The target was a bacterial PIN domain-containing protein. The site on it combined several helices with neighbouring loops and strands, presenting both nonpolar side chains and exposed backbone.

Target sequence: MKLLLDTHALLWWLSDNPTIREEAKKAIASADNLVFVSAVSAWEISMKRAMGKLTAPENISEALVANLFQPLPISVEHGEKVGKLPSYHKDPFDRMLIAQALSENLIVVTRDSQFAPYGLDILRA

The binder was a nanobody, which began as: QLQLVESGGGLVQAGGSMRLSCAASRNDDSILMGWHRQAPGKQRELVAKIKGDSTGYADSVKGRFTISRDNTKNTVYLQMNSLKVEDTAVYYCAAGRRGSLTAYWGQGTQVTVSS

Predicted structure:
């Protein structure tokens, strides 16, 4: 499988939060699966840390390597696709994740029910 | 502390083959190991990963590259076949534990593919 972690799923994984469901935990841990982390999640985390709104690791890039996660850059195509999305989800960070998952055929690991109306494949976190 | 030493890089013609080695200073089945690469001006990308008998590959190398492990030598290999000019990069061996914030790295080995 090719998985895309939403920002919360990434942070829960990195903090070893017991909240993550076992099926999602097994899928993220399996070497058979490619696990992607979007640049948009790094952007959201960095911005919210700077504002004092979030406690998170400082070096997301190193954490990705330690977990052998694949970084996912944002393309112009991803940016254009965001504008074509129906208005179910309004958070701009999550809208980018949705656009990327649709464009790259990724399974989204999330607990947010607002991802479902877009016809994505979802692994519940 | 885990130490990683890469070897096997160099210059190769397009269509050729090369094998990279990563020797680890200890044997630990819980460690996720893999190869990353970084071309000049590009982001570092995962190439292949291995844990136990399970392997994963980036789409750009699937079918051309094979990762394997020799537990008796604490060594992970990357066999690279049908090499293309776009495979030119510094290749890094990397290791980490589940949920870790800190990676272990080798110093990298240059692979240059000429047309």
């Amino acid at each position: 499988m090719k998985l895309l972690l939403d920002t919360h799923a990434l942070l829960w994984w990195l903090s070893d939060n017991p909240t993550i469901r076992e099926e999602a935990k097994k899928a993220i841990a399996s070497a058979d699966n490619l696990v992607f982390v979007s640049a948009v999640s790094a952007w959201e985390i960095s911005m919210k840390r700077a504002m004092g709104k979030l406690t998170a690791p400082e070096n997301i890039s190193e954490a990705l390597v330690a977990n052998l996660f694949q970084p996912l850059p944002i393309s112009v195509e991803h940016g254009e696709k965001v504008g074509k999305l129906p208005s179910y989800h309004k958070d701009p960070f999550d809208r980018m994740l949705i656009a990327q998952a649709l464009s790259e055929n990724l399974i989204v690991v999330t607990r947010d029910s607002q991802f479902a109306p877009y016809g994505l494949d979802i692994l519940r976190a | 502390q885990l130490q990683l030493v890469e070897s096997g890089g160099g210059l190769v013609q397009a269509g050729g083959s090369m094998r990279l080695s990563c020797a680890a200073s200890r044997n630990d089945d819980s460690i996720l190991m893999g190869w990353h690469r970084q071309a000049p001006g590009k982001q570092r990308e995962l190439v292949a990963k291995i844990k136990g008998d399970s392997t994963g590959y980036a789409d750009s190398v699937k079918g051309r590259f094979t990762i394997s492990r020799d537990n008796t030598k604490n060594t992970v290999y990357l066999q690279m076949n049908s090499l293309k000019v776009e495979d030119t990069a510094v290749y890094y061996c990397a290791a980490g534990r589940r949920g870790s914030l800190t990676a272990y790295w080798g110093q990298g080995t240059q692979v240059t593919v000429s047309s």

A structure prediction model generated all structures and binding outcomes described here; none was measured. Residues are numbered sequentially along each chain, not by an antibody scheme.

## Positions 56 and 103

Compared with the starting design, a variant with aspartate in place of Gly56 and valine in place of Ala103 was predicted to bind far worse. Gly56 had shared a backbone hydrogen bond with target Ala31, while Ala103 had bonded through its backbone to target Glu62 and rested against Val65 and Ala66. The variant could not be placed reliably. Either larger side chain may have crowded a close approach.

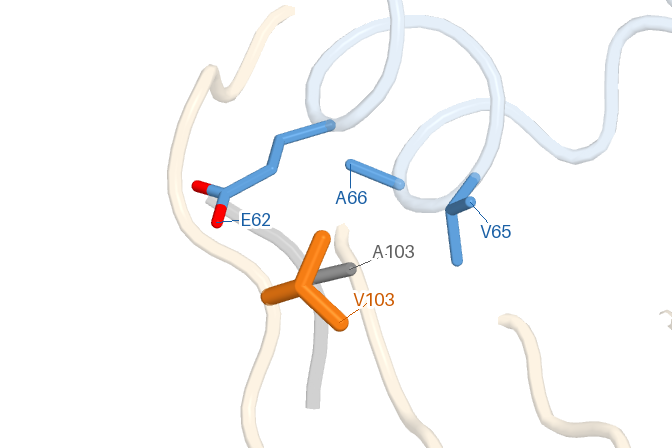
Valine in place of Ala103 near target Glu62, Val65 and Ala66, with the old side chain gray, the new orange and the target blue. Only one of the repeated predictions is pictured each time, with dashes for its possible hydrogen bonds; only those that persist from model to model count as bonds in the text.

## Positions 98 and 101

Leucine in place of Arg98, with proline in place of Leu101, brought a loss of predicted affinity. Position 98 stayed against target Trp13 and exchanged the like-charged Lys25 for Ala29. Proline kept target Pro57 but lost Leu14. Its ring may have constrained the CDR3 loop, although either substitution could have been responsible.

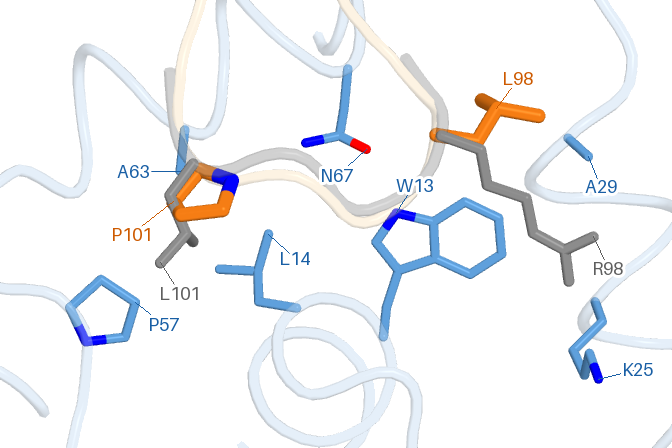
Leucine at 98 and proline at 101, with target Trp13, Leu14, Lys25, Ala29 and Pro57.

## Positions 32 and 102

Valine in place of Leu32 and isoleucine in place of Thr102 produced weaker modelled binding. Leucine had spanned target Asn67 and Leu68, whereas the shorter valine reached only Leu68. Position 102 grazed target Glu62 and Ala66 in both forms, making the lost reach the likelier cause.

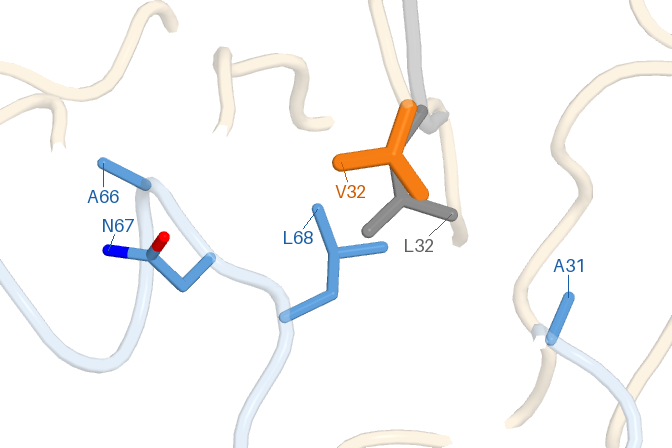
Valine in place of Leu32, near target Asn67 and Leu68.

## Position 101

With valine in place of Leu101, predicted engagement remained about steady. Valine kept target Pro57 and traded Leu14 for Ala63, one nonpolar contact apparently compensating for another. The substitution was not retained.

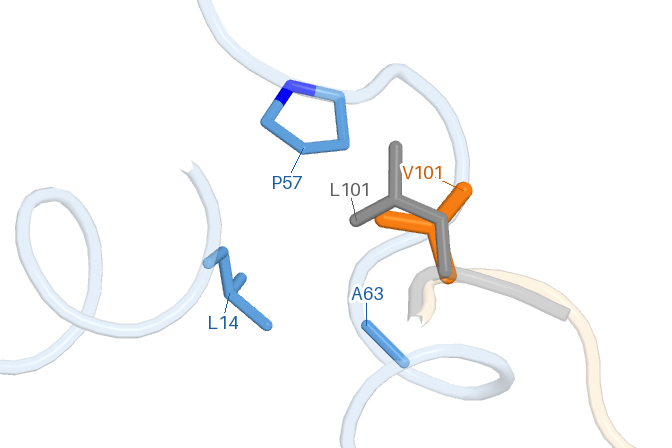
Valine in place of Leu101, with target Leu14, Pro57 and Ala63.

## Positions 96 and 98

Incorporating histidine in place of Gly96 and leucine in place of Arg98 sharply reduced expected affinity. Gly96 had skimmed target Ala66, and Arg98 had lain against target Trp13 and Lys25; now no dependable complex emerged. Since Leu98 had previously allowed docking, suspicion fell on the bulky histidine, though it was not tested alone.

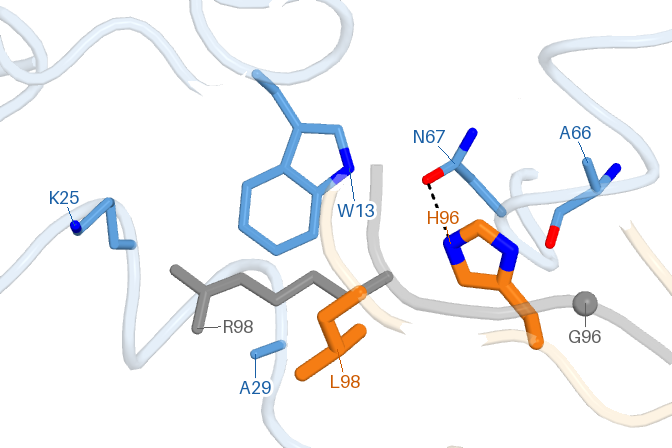
Histidine at 96 and leucine at 98, with target Trp13, Lys25 and Ala66.

## Position 101 again

Against the starting design, histidine in place of Leu101 was predicted to be roughly equivalent. Its ring preserved packing with target Leu14 and Pro57 and added a hydrogen bond to the Leu14 backbone. The cost of removing water from a polar group may have offset that bond. Leucine stayed.

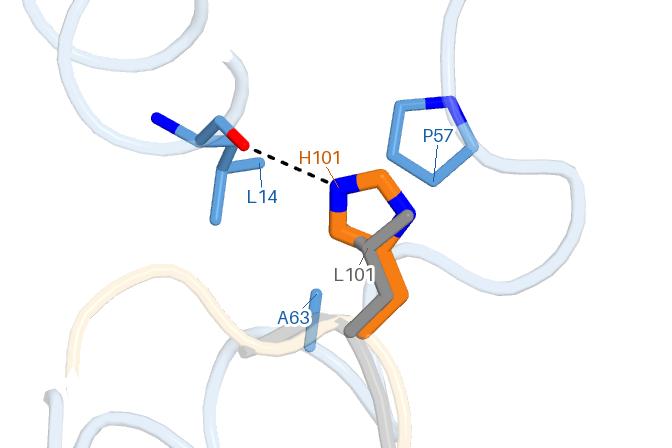
Histidine in place of Leu101, with target Leu14, Pro57 and Ala63.

## Positions 32 and 100

The variant with isoleucine in place of Leu32 and tyrosine in place of Ser100 lost predicted affinity. Isoleucine, branched near the backbone like valine, also gave up target Asn67, while tyrosine kept the backbone bond to that residue. Binder Leu46, Arg97 and Arg98 gained contacts with target Gln70, Ala66 and Trp13 respectively, but binder Leu101 left target Leu14. The lost packing may have outweighed these additions.

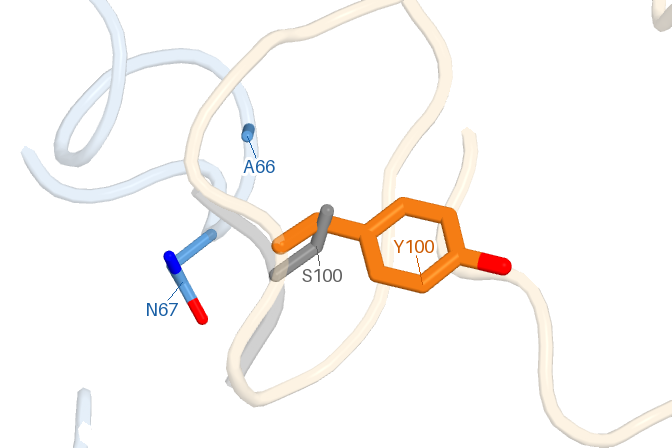
Tyrosine in place of Ser100, with target Ala66 and Asn67.

## Positions 54 and 55

Leucine in place of Ser54 and histidine in place of Thr55 left computed binding essentially unaltered. Leucine extended the contact with target Ala31 to Asp32, while position 55 only brushed both. Nonpolar bulk probably offered little beside a charged aspartate, and neither change was kept.

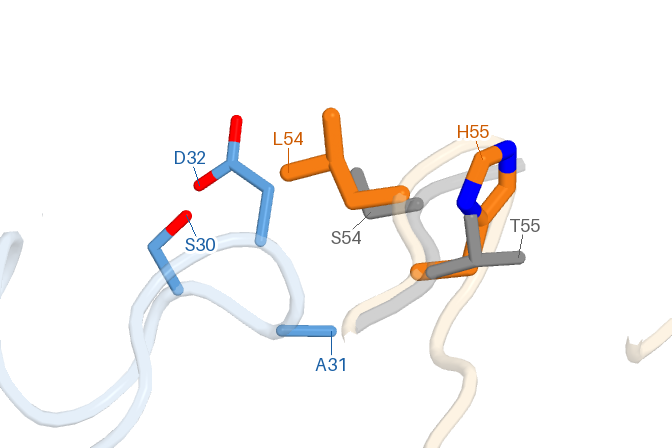
Leucine at 54 and histidine at 55, with target Ser30, Ala31 and Asp32.

## Positions 99 and 100

With serine in place of Gly99 and glycine in place of Ser100, predicted engagement strengthened. Both positions kept their backbone hydrogen bonds to target Asn67, and the new serine hydroxyl reached the backbone of target Trp13. That extra anchor may have helped, as may glycine's flexibility beside it. This variant became the best design so far.

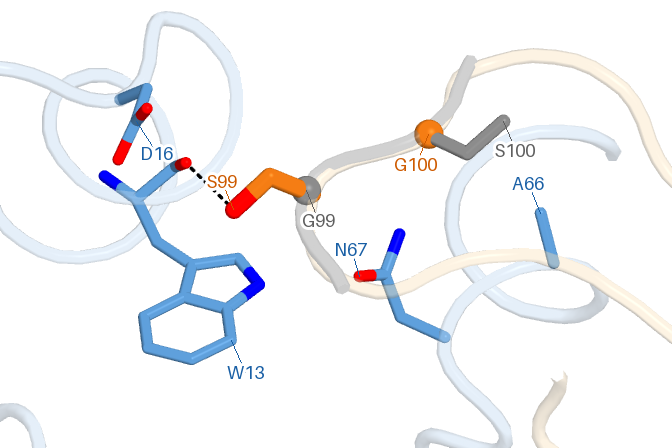
Serine at 99 and glycine at 100, with target Trp13, Asp16, Ala66 and Asn67.

## Position 103

Introducing threonine in place of Ala103 greatly reduced predicted affinity. Alanine's fit against target Glu62, Val65 and Ala66 gave way to an uncertain placement. Threonine branches like the valine tried earlier, suggesting that this helical surface left room for little beyond a methyl group.

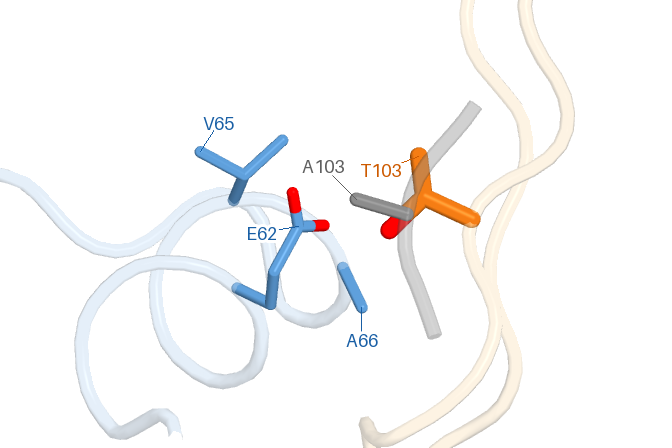
Threonine in place of Ala103, with target Glu62, Val65 and Ala66.

## Positions 56 and 102

Relative to the best design so far, valine in place of Gly56 with histidine in place of Thr102 was computed to bind far worse. Gly56 had bonded to the backbone of target Ala31, whereas Thr102 had been peripheral. As with aspartate at 56, no credible arrangement was found. A side chain there may obstruct backbone pairing, although neither replacement was tested alone.

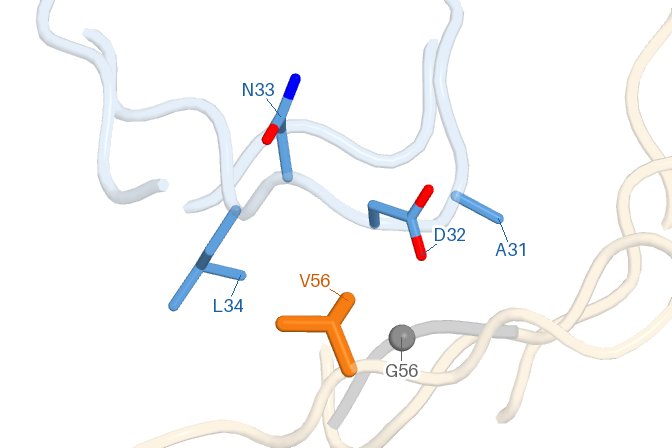
Valine in place of Gly56, with target Ala31, Asp32, Asn33 and Leu34.

## Positions 58 and 100

Valine in place of Ala58 and leucine in place of Gly100 gave approximate parity in predicted affinity. Valine lay at the fringe, by target Leu34 and Gln70. Backbone bonds from position 100 to target Asn67 and from binder Leu46 to target Gln70 disappeared, so the contacts did not explain the tolerance. The pair was not adopted.

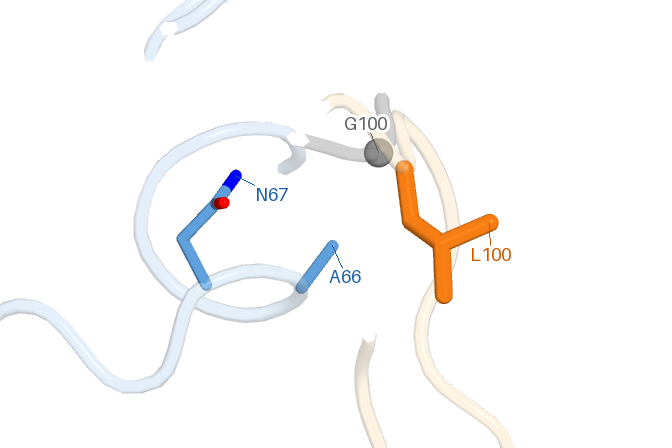
Leucine in place of Gly100, with target Ala66 and Asn67.

## Positions 49 and 99

Tryptophan in place of Lys49 and valine in place of Ser99 produced much weaker modelled binding. Lysine had packed against target Ala31 and Leu68 and bonded to the Asn33 backbone, and serine had bonded to target Trp13 and Asn67. The variant had no trustworthy docking. A broad ring replacing a slender chain, the loss of the hydroxyl, or both could account for this.

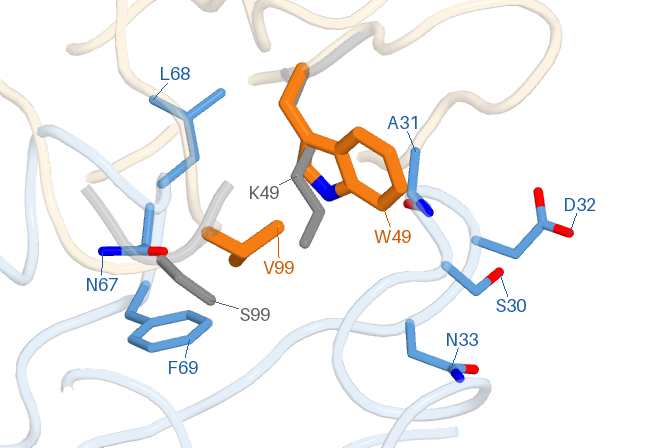
Tryptophan at 49 and valine at 99, laid onto the earlier design's pose, with target Ala31, Asn33, Asn67 and Leu68.

## Positions 50 and 51

With leucine in place of Ile50 and glycine in place of Lys51, engagement was predicted to intensify. Leucine came into glancing contact with target Ala31 and Leu68, and position 51 still only skirted Ala31. Elsewhere, binder Arg97 gained a backbone-to-backbone bond with target Ala66, so the benefit may have been indirect. Both substitutions were carried forward.

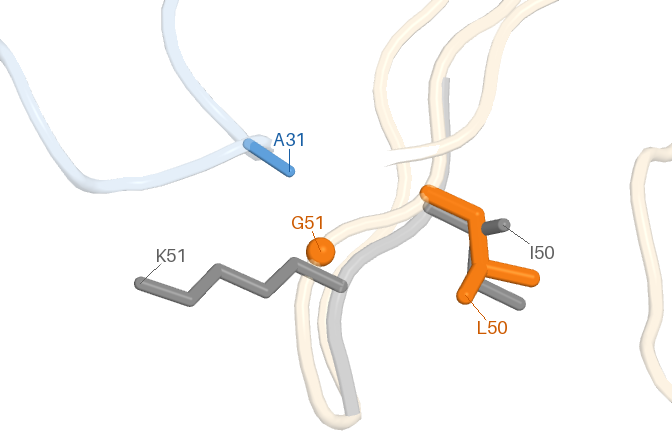
Leucine at 50 and glycine at 51, with target Ala31.

## Position 100

Restoring serine in place of Gly100 reduced expected affinity. Both residues made the backbone bond to target Asn67, leaving the difference unexplained by contacts. Glycine, which stayed, may have suited the loop's shape better than serine, though the earlier tolerance of leucine argued against a strict requirement.

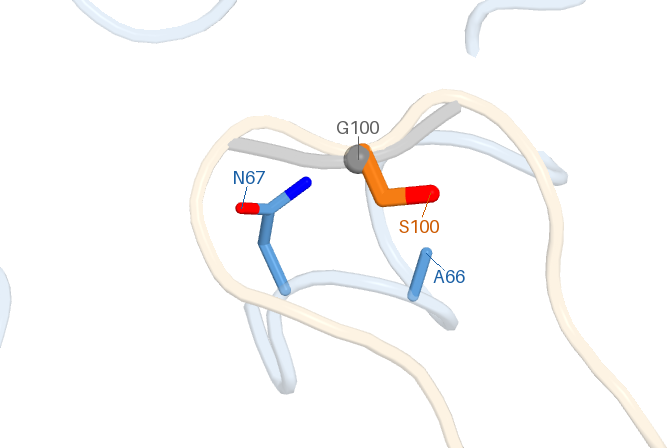
Serine in place of Gly100, with target Ala66 and Asn67.

## Position 33

Compared with the best design so far, tyrosine in place of Met33 was predicted to bind better. Either residue scarcely reached target Leu68. However, binder Lys49 gained a hydrogen bond to that residue's backbone, while binder Leu46 lost its bond to target Gln70. Tyrosine perhaps acted by adjusting packing within the nanobody, and it was retained.

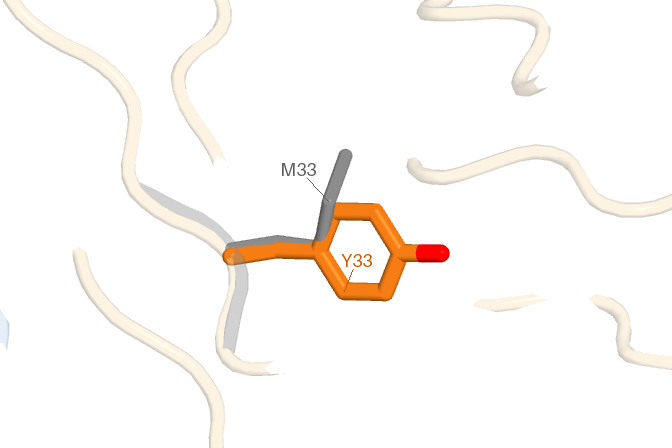
Tyrosine in place of Met33, with no target residue close enough to be drawn.

## Positions 33 and 54

Proline in place of Tyr33 and isoleucine in place of Ser54 brought a large loss of predicted affinity. Isoleucine touched target Ala31 and Asp32, as the tolerated leucine had. Position 33 remained marginal, yet binder Leu32 lost its packing with target Asn67, and binder Lys49 and Arg97 lost their bonds to target Leu68 and Ala66. Proline, which restricts the backbone and lacks an amide hydrogen, plausibly distorted the support for these contacts. The pair was discarded.

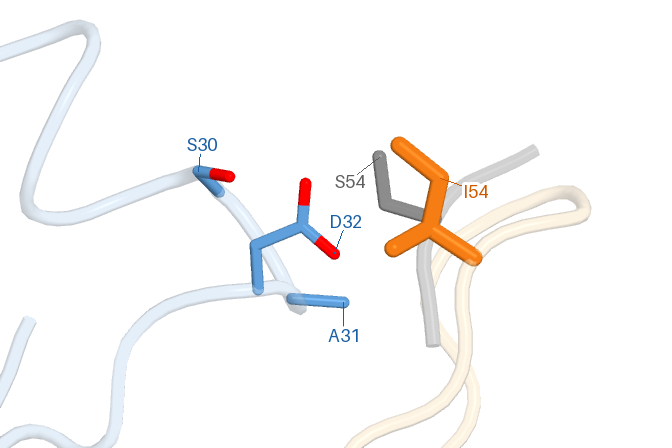
Isoleucine in place of Ser54, with target Ser30, Ala31 and Asp32.

## The resulting design

The best design overall carried Tyr33, Leu50, Gly51, Ser99 and Gly100. It was predicted to bind far better than the start, through a confidently modelled interface.

Final sequence: QLQLVESGGGLVQAGGSMRLSCAASRNDDSILYGWHRQAPGKQRELVAKLGGDSTGYADSVKGRFTISRDNTKNTVYLQMNSLKVEDTAVYYCAAGRRSGLTAYWGQGTQVTVSS

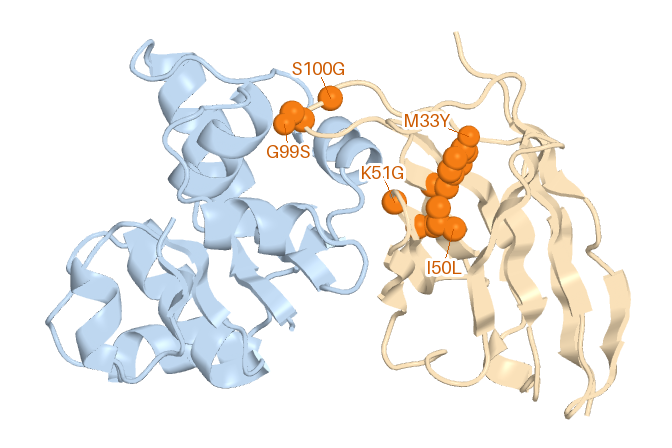
The whole final complex, with the target pale blue, the binder pale orange and side chains differing from the start as orange spheres.

The predictions favored a binder that combined nonpolar packing with hydrogen bonds to the target's backbone. Binder Leu32 and Leu46 covered target Leu68, binder Ala103 and Trp105 met target Val65, and position 101 accepted leucine, valine or histidine against target Pro57. Slender or small hydrogen-bond donors, Lys49 and Ser99, reached the target's backbone, as did the main chain of Gly56 and Arg97. Binder Asp59 formed a salt bridge with target Lys2. Around these contacts, the predictions preferred tyrosine at 33, Leu50 together with Gly51, and glycine over serine at 100.

They disfavored branching near the backbone at 103 and probably at 32. On the less certain evidence of paired substitutions, they also argued against side chains at 56, bulk at 96, proline at 33 or 101, and tryptophan at 49 combined with valine at 99.